# Designing an antibody Fv against a TumE family protein

The target was a toxin-antitoxin system TumE family protein from Spirosoma, possibly a single domain of it. All structures and binding outcomes described here were computed, not measured.

Target sequence: MKLRIEFIDESVLYTNEYITSTIRKYAFQWQTASDSWLVRWDNVPHFPKIASFPHHRHDYRTGQEVVTDSFDVVLIDVLIYIGDQLQKA

Starting Fv: VH: DVQLVESGGGLVQPGGSRKLSCAASGFTDRFDYMHWVRQAPEKGLEWVAYIGHGGASKYYADTVKGRFTISRDNPKNTLFLQMTSLRSEDTAMYYCARQEEDFERGLNGMDVWGAGTTVTVSS VL: DIQLTQSPASLAVSLGQRVTISCRASESVDSNGSSYLQWYQQKPGQPPKLLIYAASNLLSGVPARFSGSGSGTDFSLNIHPVEEDDIAMYFCQQGFGLPFTFGGGTKLEIK

The two are predicted to dock like this:
């Protein structure tokens, strides 16, 4: 399932989820209105050495990609995070 | 349909530079990743680098890190590989390839490939 | 890096026979119930073509005489019955960890 969610500052969250009885795969990608990447959460394996593998978080806001641990997030977790970030702005 | 056409190959001396291009048509998905994969003459395939749609997510094989730069120009639907400090072992056919992020299918596989462009590093 | 070892490196068979190509990974390429292993066909003078994704799933348009199996570290590509159009190099590829890697390839010839 793919969704596009627009926020009050015109930033956008793109979602991609695939769920079966035994498998959950996800990518949540937060971007500016001009398509600059802000934060991405996904569990697509790329980084076997991260403690939370396959779950990880990409942060692009400093101009360099920073990949860190992430728990197994669902959409509401991501929406809460983005909402908190928008209040601090 | 996505179609990929590489260009910019040719003969170059060791230590030289070359910029490869990959013209793409039919891109429609914001989750697409683009790759460069090379194949030395009569050898196997070697993954070189990839870049995400927005251009921020980039990764390189250790054999090219620091010498090669992947980039993309989304308005022109073009992928680039800037190669510098070229060595004889960089001689290969260079393919560009598309990875669609389809969690049901593909699973980090490359489903569309260009025909390739040859880089020959020789004195 | 995850090393993929293919065997055999080459083989020649008669039309109609069965071919099995092995790919062994240096560590598991499974995550969340999926195997991140693909098979490609490369005919002479052509780019690679994706045949099988996730170890066992045929891409649309790939003939049913191709099949894939395996999980974890041990994978196989099977071709039965072999046809003349199957003369090619075959490569496995893992998408589990960066850098992505390919097996060394298997050359299939017809006697």
């Amino acid at each position: 399932m793919k969704l596009r969610i627009e926020f009050i500052d015109e930033s956008v969250l793109y979602t991609n989820e695939y769920i079966t009885s035994t498998i959950r795969k996800y990518a949540f990608q937060w971007q500016t209105a001009s398509d600059s990447w802000l934060v991405r959460w996904d569990n697509v394996p790329h980084f076997p050495k991260i403690a939370s593998f396959p779950h990880h978080r990409h942060d692009y806001r400093t101009g360099q990609e920073v990949v860190t641990d992430s728990f197994d997030v669902v959409l509401i977790d991501v929406l809460i995070y983005i909402g908190d970030q928008l209040q601090k702005a | 349909d996505v179609q990929l056409v590489e260009s910019g190959g040719g003969l170059v001396q060791p230590g030289g530079s070359r910029k490869l291009s990959c013209a793409a048509s039919g891109f429609t998905d914001r989750f697409d990743y683009m790759h460069w994969v090379r194949q030395a003459p009569e050898k196997g395939l070697e993954w070189v680098a990839y870049i995400g749609h927005g251009g921020a997510s980039k990764y390189y094989a250790d054999t090219v890190k620091g010498r090669f730069t992947i980039s993309r120009d989304n308005p022109k639907n073009t992928l680039f590989l800037q190669m510098t400090s070229l060595r004889s072992e960089d001689t290969a056919m260079y393919y560009c390839a598309r990875q669609e992020e389809d969690f049901e299918r593909g699973l980090n596989g490359m489903d569309v490939w260009g025909a390739g462009t040859t880089v020959t590093v020789s004195s | 890096d995850i090393q993929l070892t293919q065997s055999p490196a080459s083989l020649a068979v008669s039309l109609g026979q069965r071919v099995t190509i092995s790919c062994r990974a240096s560590e598991s390429v499974d995550s969340n119930g999926s195997s991140y292993l693909q098979w490609y066909q490369q005919k002479p003078g052509q780019p690679p073509k994706l045949l099988i994704y996730a170890a066992s799933n045929l891409l649309s348009g790939v003939p049913a005489r191709f099949s894939g199996s395996g999980s974890g570290t041990d994978f196989s590509l099977n071709i039965h019955p072999v046809e003349e159009d199957d003369i090619a190099m075959y490569f496995c590829q893992q998408g589990f960890g960066l850098p992505f890697t390919f097996g060394g390839g298997t050359k299939l010839e017809i006697k």

The site combined target strands bearing Tyr14, Tyr18, Lys25 and Arg40 with loops bearing Pro45, His46 and Glu65. Each candidate was made from the best design so far, called the template. Binder residues are labelled heavy or light and numbered sequentially along each chain.

## 1. Heavy F103L/light N32K

The predicted effect of heavy F103L/light N32K was to reduce binding relative to the template. Heavy Phe103, in CDR-H3, had lain against target Asn16, Tyr18, Lys25, Tyr26 and Val44, while light Asn32, in CDR-L1, hydrogen-bonded to the target's Arg24 backbone. The candidate gave no reliable binding geometry. Losing the ring or bringing lysine near arginine could each have been responsible.

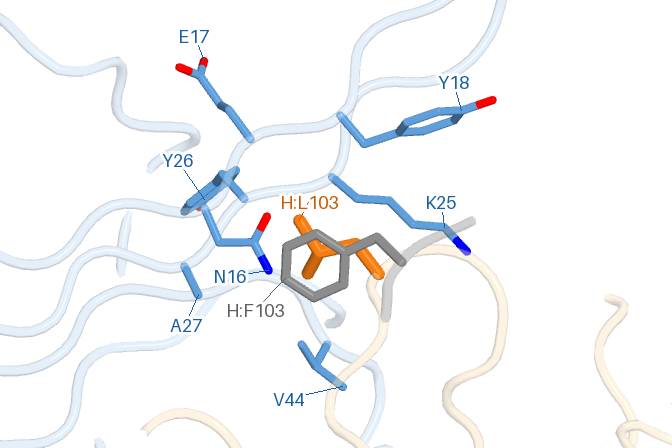
Heavy F103L near target Asn16, Tyr18 and Tyr26, with the old side chain gray, the new one orange and target residues blue. In every panel, a dashed line is a polar contact in that particular model; the text follows the consensus of the predictions, so the two can differ.

## 2. Heavy N108D/light F96Q

Heavy N108D/light F96Q was predicted to bind more tightly and became the template. Heavy residue 108, in CDR-H3, traded a hydrogen bond to the target's Pro45 backbone for a salt bridge with Lys25. In CDR-L3, light Gln96 kept the contact with target Pro45 but gave up Pro48 and Phe53. Heavy Tyr50 also engaged target His46. The charge pair plausibly helped, though neither mutation was tested alone.

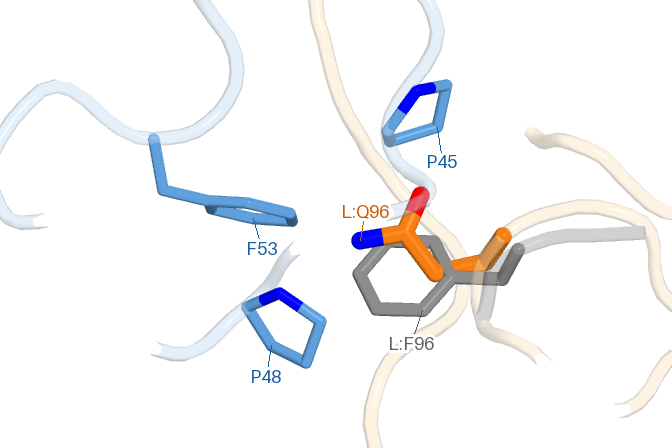
Light F96Q beside target Pro45, Pro48 and Phe53.

## 3. Light N32I

The light N32I complex was computed to be far weaker than the template's. Light Asn32 had met target Arg24 backbone to backbone and hydrogen-bonded to both the backbone and side chain of Asn43. Isoleucine has no polar side-chain atoms, which may explain why no dependable placement emerged.

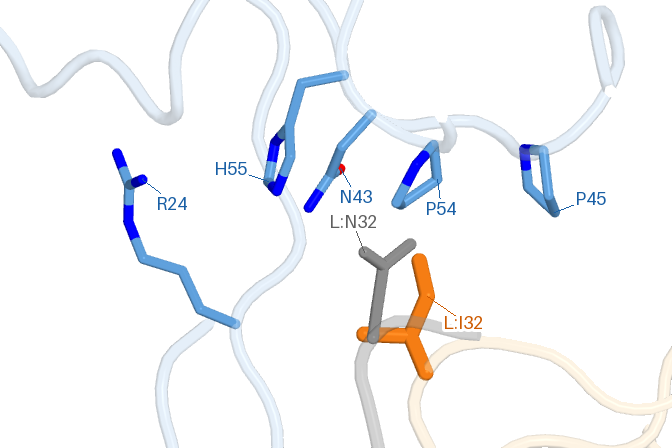
Light N32I near target Arg24 and Asn43.

## 4. Heavy S57T/light L98I

Heavy S57T/light L98I did essentially nothing to predicted binding, and the template stayed. In CDR-H2, heavy Thr57 preserved serine's hydrogen bond to target Glu65 and added one to Tyr60. Light Ile98 rested on target His46, as leucine had. Both mutations conserved the local chemistry, and the added bond brought no evident benefit.

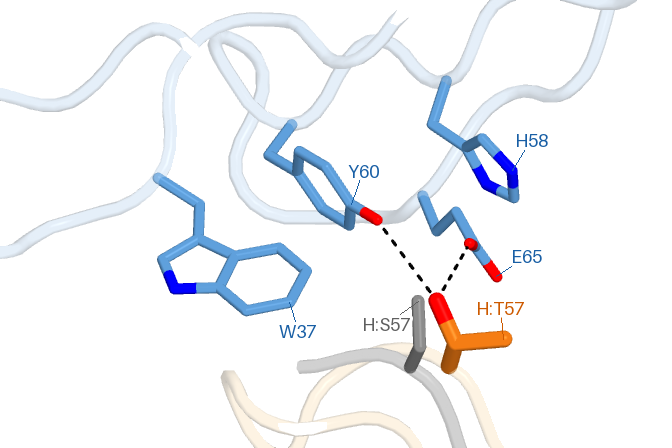
Heavy S57T with target Tyr60 and Glu65.

## 5. Heavy A56T/G106D

Heavy A56T/G106D was expected to bind less tightly than the template. Heavy Ala56 had contacted target Tyr60, and the backbone of heavy Gly106, in CDR-H3, had hydrogen-bonded to target Lys25. Both mutations added polar groups, but without a trustworthy model of the complex, the cause remained open.

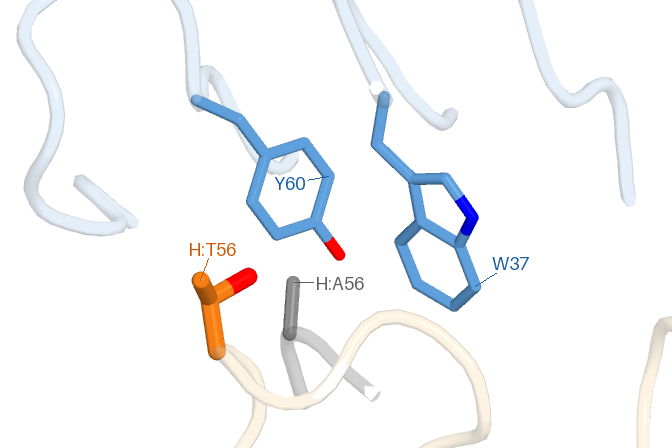
Heavy A56T near target Trp37 and Tyr60.

## 6. Light S31L/Q96I

The modelled complex with light S31L/Q96I was much weaker. Light Ser31 had sat against target Pro45 and Pro54, and light Gln96 against Pro45. Greasier side chains might seem suited to prolines, yet the candidate found no convincing orientation. The old contacts did not reveal which mutation was at fault.

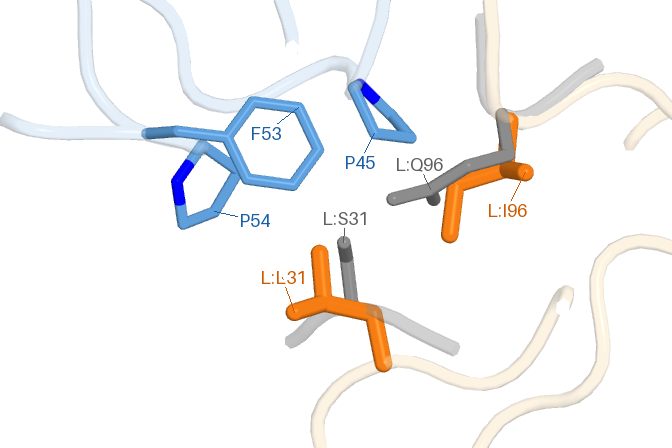
Light S31L/Q96I around target Pro45, Phe53 and Pro54.

## 7. Heavy G52R

Heavy G52R improved predicted binding and was carried forward. Glycine at this CDR-H2 position had only grazed target Trp37, whereas arginine packed against it. A long, cationic side chain suits an indole ring, and that gain apparently outweighed the nearby positive charge of target Arg40.

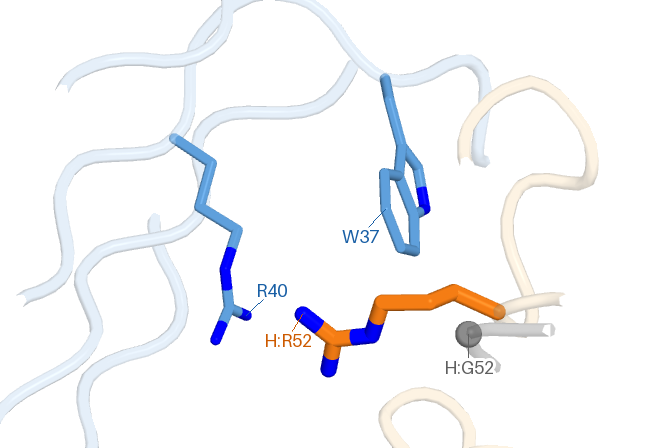
Heavy G52R with target Trp37 and Arg40.

## 8. Light N32I

On the updated template, light N32I was predicted to bind less tightly. This time isoleucine could be placed, against target Ile23, Arg24, Asn43 and Pro54, but asparagine's hydrogen bonds were gone. Nonpolar contact seemed a poor substitute for them.

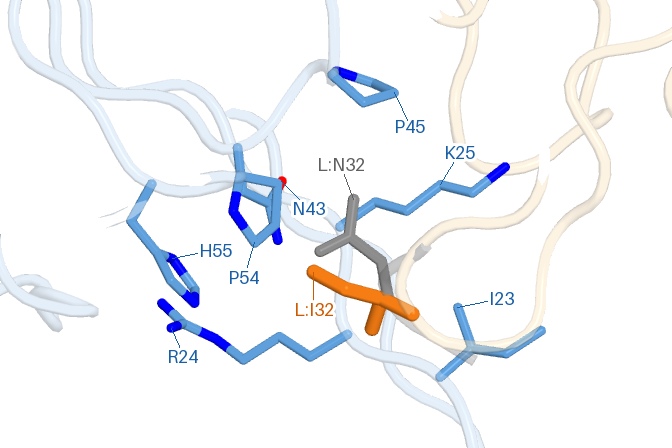
Light N32I among target Ile23, Arg24, Asn43 and Pro54.

## 9. Heavy R30Q

The heavy R30Q complex was computed to be tighter and became the template. In CDR-H1, heavy Arg30 had formed a salt bridge with target Asp35 and both touched and hydrogen-bonded to Tyr14. Glutamine exchanged these for a hydrogen bond to target Gln31. The contacts alone did not explain the gain, although a shorter, neutral side chain may cost less to immobilize and desolvate.

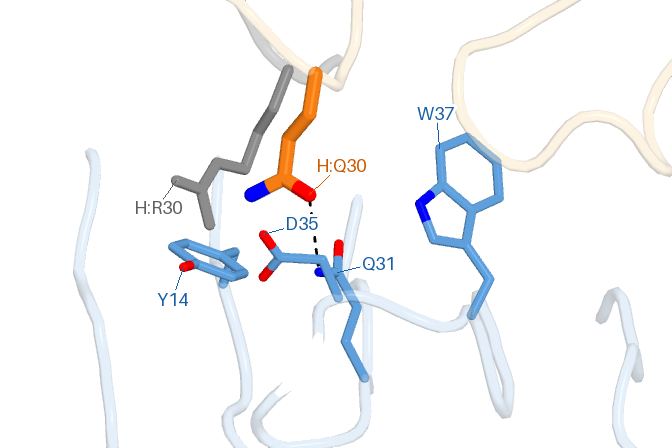
Heavy R30Q near target Tyr14, Gln31 and Asp35.

## 10. Heavy F103Y/D108N

Heavy F103Y/D108N sharply reduced predicted binding. Heavy Tyr103 kept most of phenylalanine's neighbours but lost target Tyr18. Heavy Asn108 gave up the salt bridge to target Lys25 and found no stable partner. This supported a role for the acid, though the added hydroxyl may also have hurt.

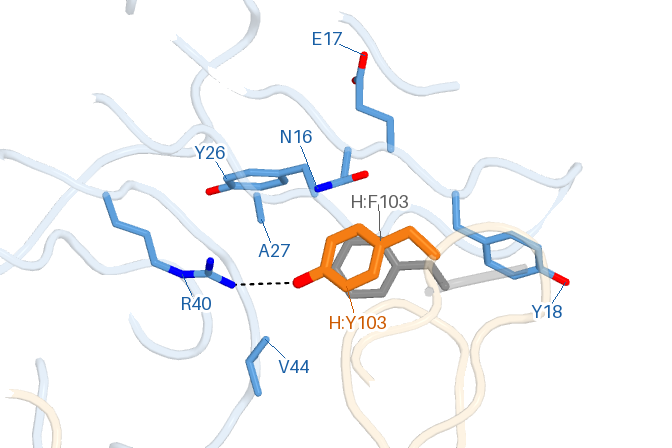
Heavy F103Y among target Asn16, Tyr18, Tyr26 and Ala27.

## 11. Heavy Y50R

Taken alone, heavy Y50R was expected to bind far less tightly. Tyrosine in CDR-H2 had packed against target His46, while arginine offered it a hydrogen bond instead. Heavy Tyr33 also lost contact with His46, and heavy Tyr59 its packing on target Glu65. New hydrogen bonds to target Gln29 and Asn16 did not compensate, suggesting that the aromatic surroundings of His46 mattered more.

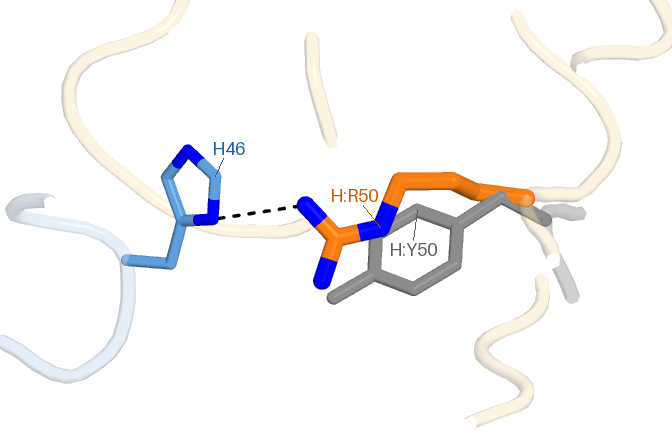
Heavy Y50R beside target His46.

## 12. Heavy R52D

The heavy R52D complex was predicted to be much weaker. Aspartate still touched target Trp37 and removed the like-charge pairing with Arg40, but it created another with Glu65. Heavy Tyr59 again lost its packing on target Glu65. Repulsion from that glutamate, and a poorer match to the indole, were likely costs.

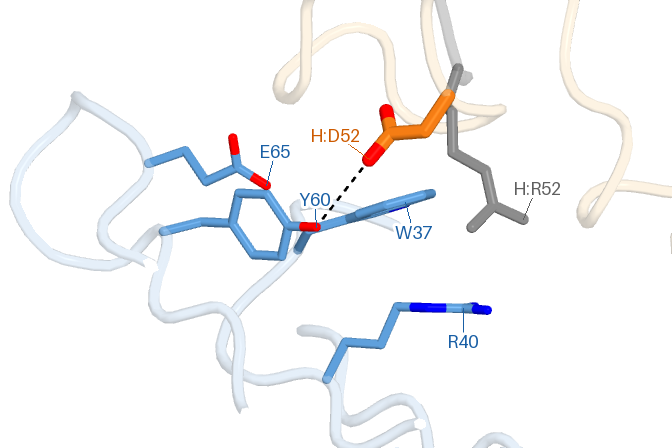
Heavy R52D with target Trp37, Arg40 and Glu65.

## 13. Light N32I

Light N32I, tried on the current template, lowered predicted binding once more. Isoleucine touched target Asn43 and Pro54, and heavy Phe103 gained contact with target Val44, but the hydrogen bonds to Arg24 and Asn43 disappeared. The preference for asparagine thus held across different backgrounds.

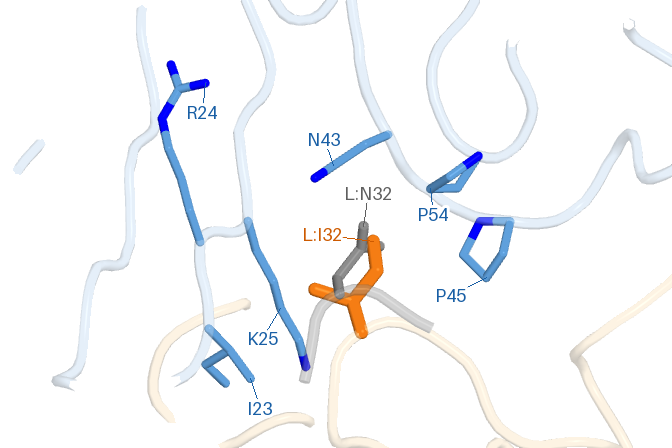
Light N32I near target Arg24, Asn43 and Pro54.

## 14. Heavy D102Y/light S34D

Heavy D102Y/light S34D was computed to bind far less tightly and could not be positioned reliably. Heavy Asp102 had made no lasting contact, while light Ser34 had hydrogen-bonded to target Lys25. An aspartate near that lysine might look attractive, but it could have competed with heavy Asp108. Alternatively, the tyrosine may have disturbed CDR-H3.

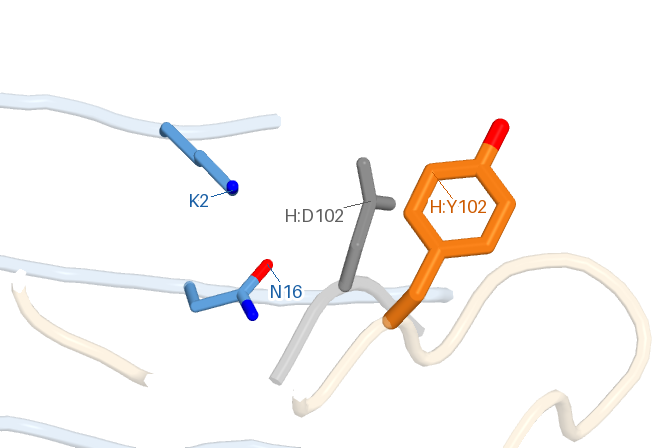
Heavy D102Y with target Lys2 and Asn16.

## 15. Heavy H53F/light N32D

The modelled complex with heavy H53F/light N32D was far weaker. Histidine had scarcely reached target Trp37, whereas heavy Phe53 packed against Trp37 and Asp35. Light Asp32, however, lost asparagine's hydrogen bonds and only skimmed target Ile23, Arg24 and Asn43. Aspartate lacks the amide donor, making it the likelier culprit, though the pair was not separated.

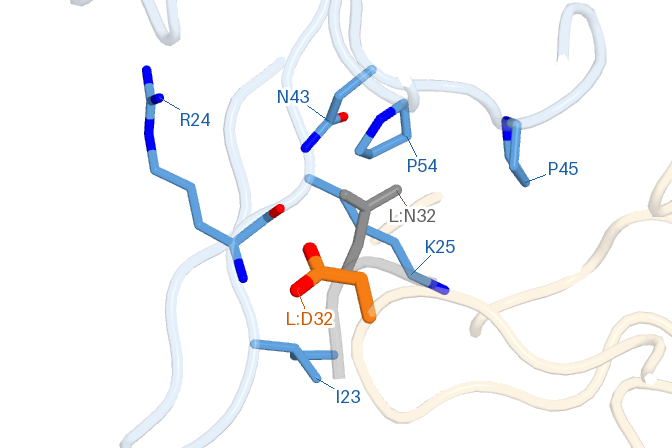
Light N32D near target Ile23, Arg24 and Asn43.

## 16. Heavy A56P/G106L

Heavy A56P/G106L improved predicted binding and was kept. Heavy Ala56 had been only loosely in touch with the target in this template, but proline settled against Trp37 and Tyr60. Where heavy Gly106 had no consistent contact, leucine reached target Tyr18, Ile23 and Lys25. Heavy Phe31 and the heavy Gly54 backbone also engaged target Trp37. Nonpolar side chains seemed to suit these positions better than the earlier threonine and aspartate, although their separate contributions were unknown.

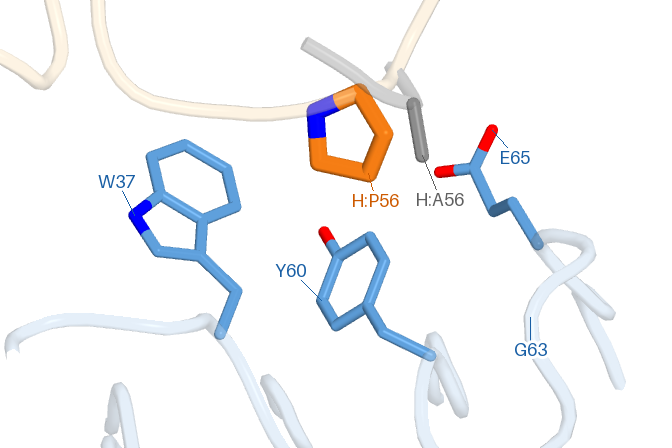
Heavy A56P with target Trp37 and Tyr60.

## The final design

Candidate 16 was the best overall, carrying heavy R30Q/G52R/A56P/G106L/N108D and light F96Q. It was predicted to bind far better than the starting Fv, with a confidently modelled interface.

Final Fv: VH: DVQLVESGGGLVQPGGSRKLSCAASGFTDQFDYMHWVRQAPEKGLEWVAYIRHGGPSKYYADTVKGRFTISRDNPKNTLFLQMTSLRSEDTAMYYCARQEEDFERLLDGMDVWGAGTTVTVSS VL: DIQLTQSPASLAVSLGQRVTISCRASESVDSNGSSYLQWYQQKPGQPPKLLIYAASNLLSGVPARFSGSGSGTDFSLNIHPVEEDDIAMYFCQQGQGLPFTFGGGTKLEIK

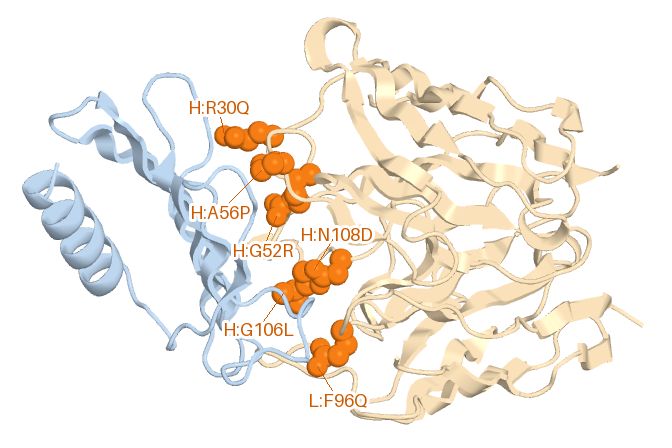
The final complex, with the target pale blue, the binder pale orange and side chains that differ from the start as orange spheres.

## What this target wants from a binder

The predictions favored covering target Trp37 and Tyr60 with heavy Arg52 and Pro56, with neutral heavy Gln30 hydrogen-bonding nearby. On the strands around target Tyr18 and Lys25, they favored nonpolar heavy Phe103 and Leu106, together with an acid at heavy 108 to pair with the lysine. Heavy Glu101, never varied, paired with target Arg40.

In the target's loops, the models favored aromatic packing on His46, notably from heavy Tyr50, and an asparagine at light 32 to hydrogen-bond with Arg24 and Asn43. Target Glu65 accepted a hydroxyl from either serine or threonine at heavy 57, and light Ser31 and Gln96 lay against target Pro45.

The clearest things to avoid were isoleucine at light 32, arginine at heavy 50 and aspartate at heavy 52. Paired mutations also cautioned against charge at light 32, replacing heavy Phe103, greasier residues at light 31 and 96, and further acids around target Lys25. Overall, the predictions favored filling loosely contacted positions while preserving the polar bonds at light 32 and heavy 108.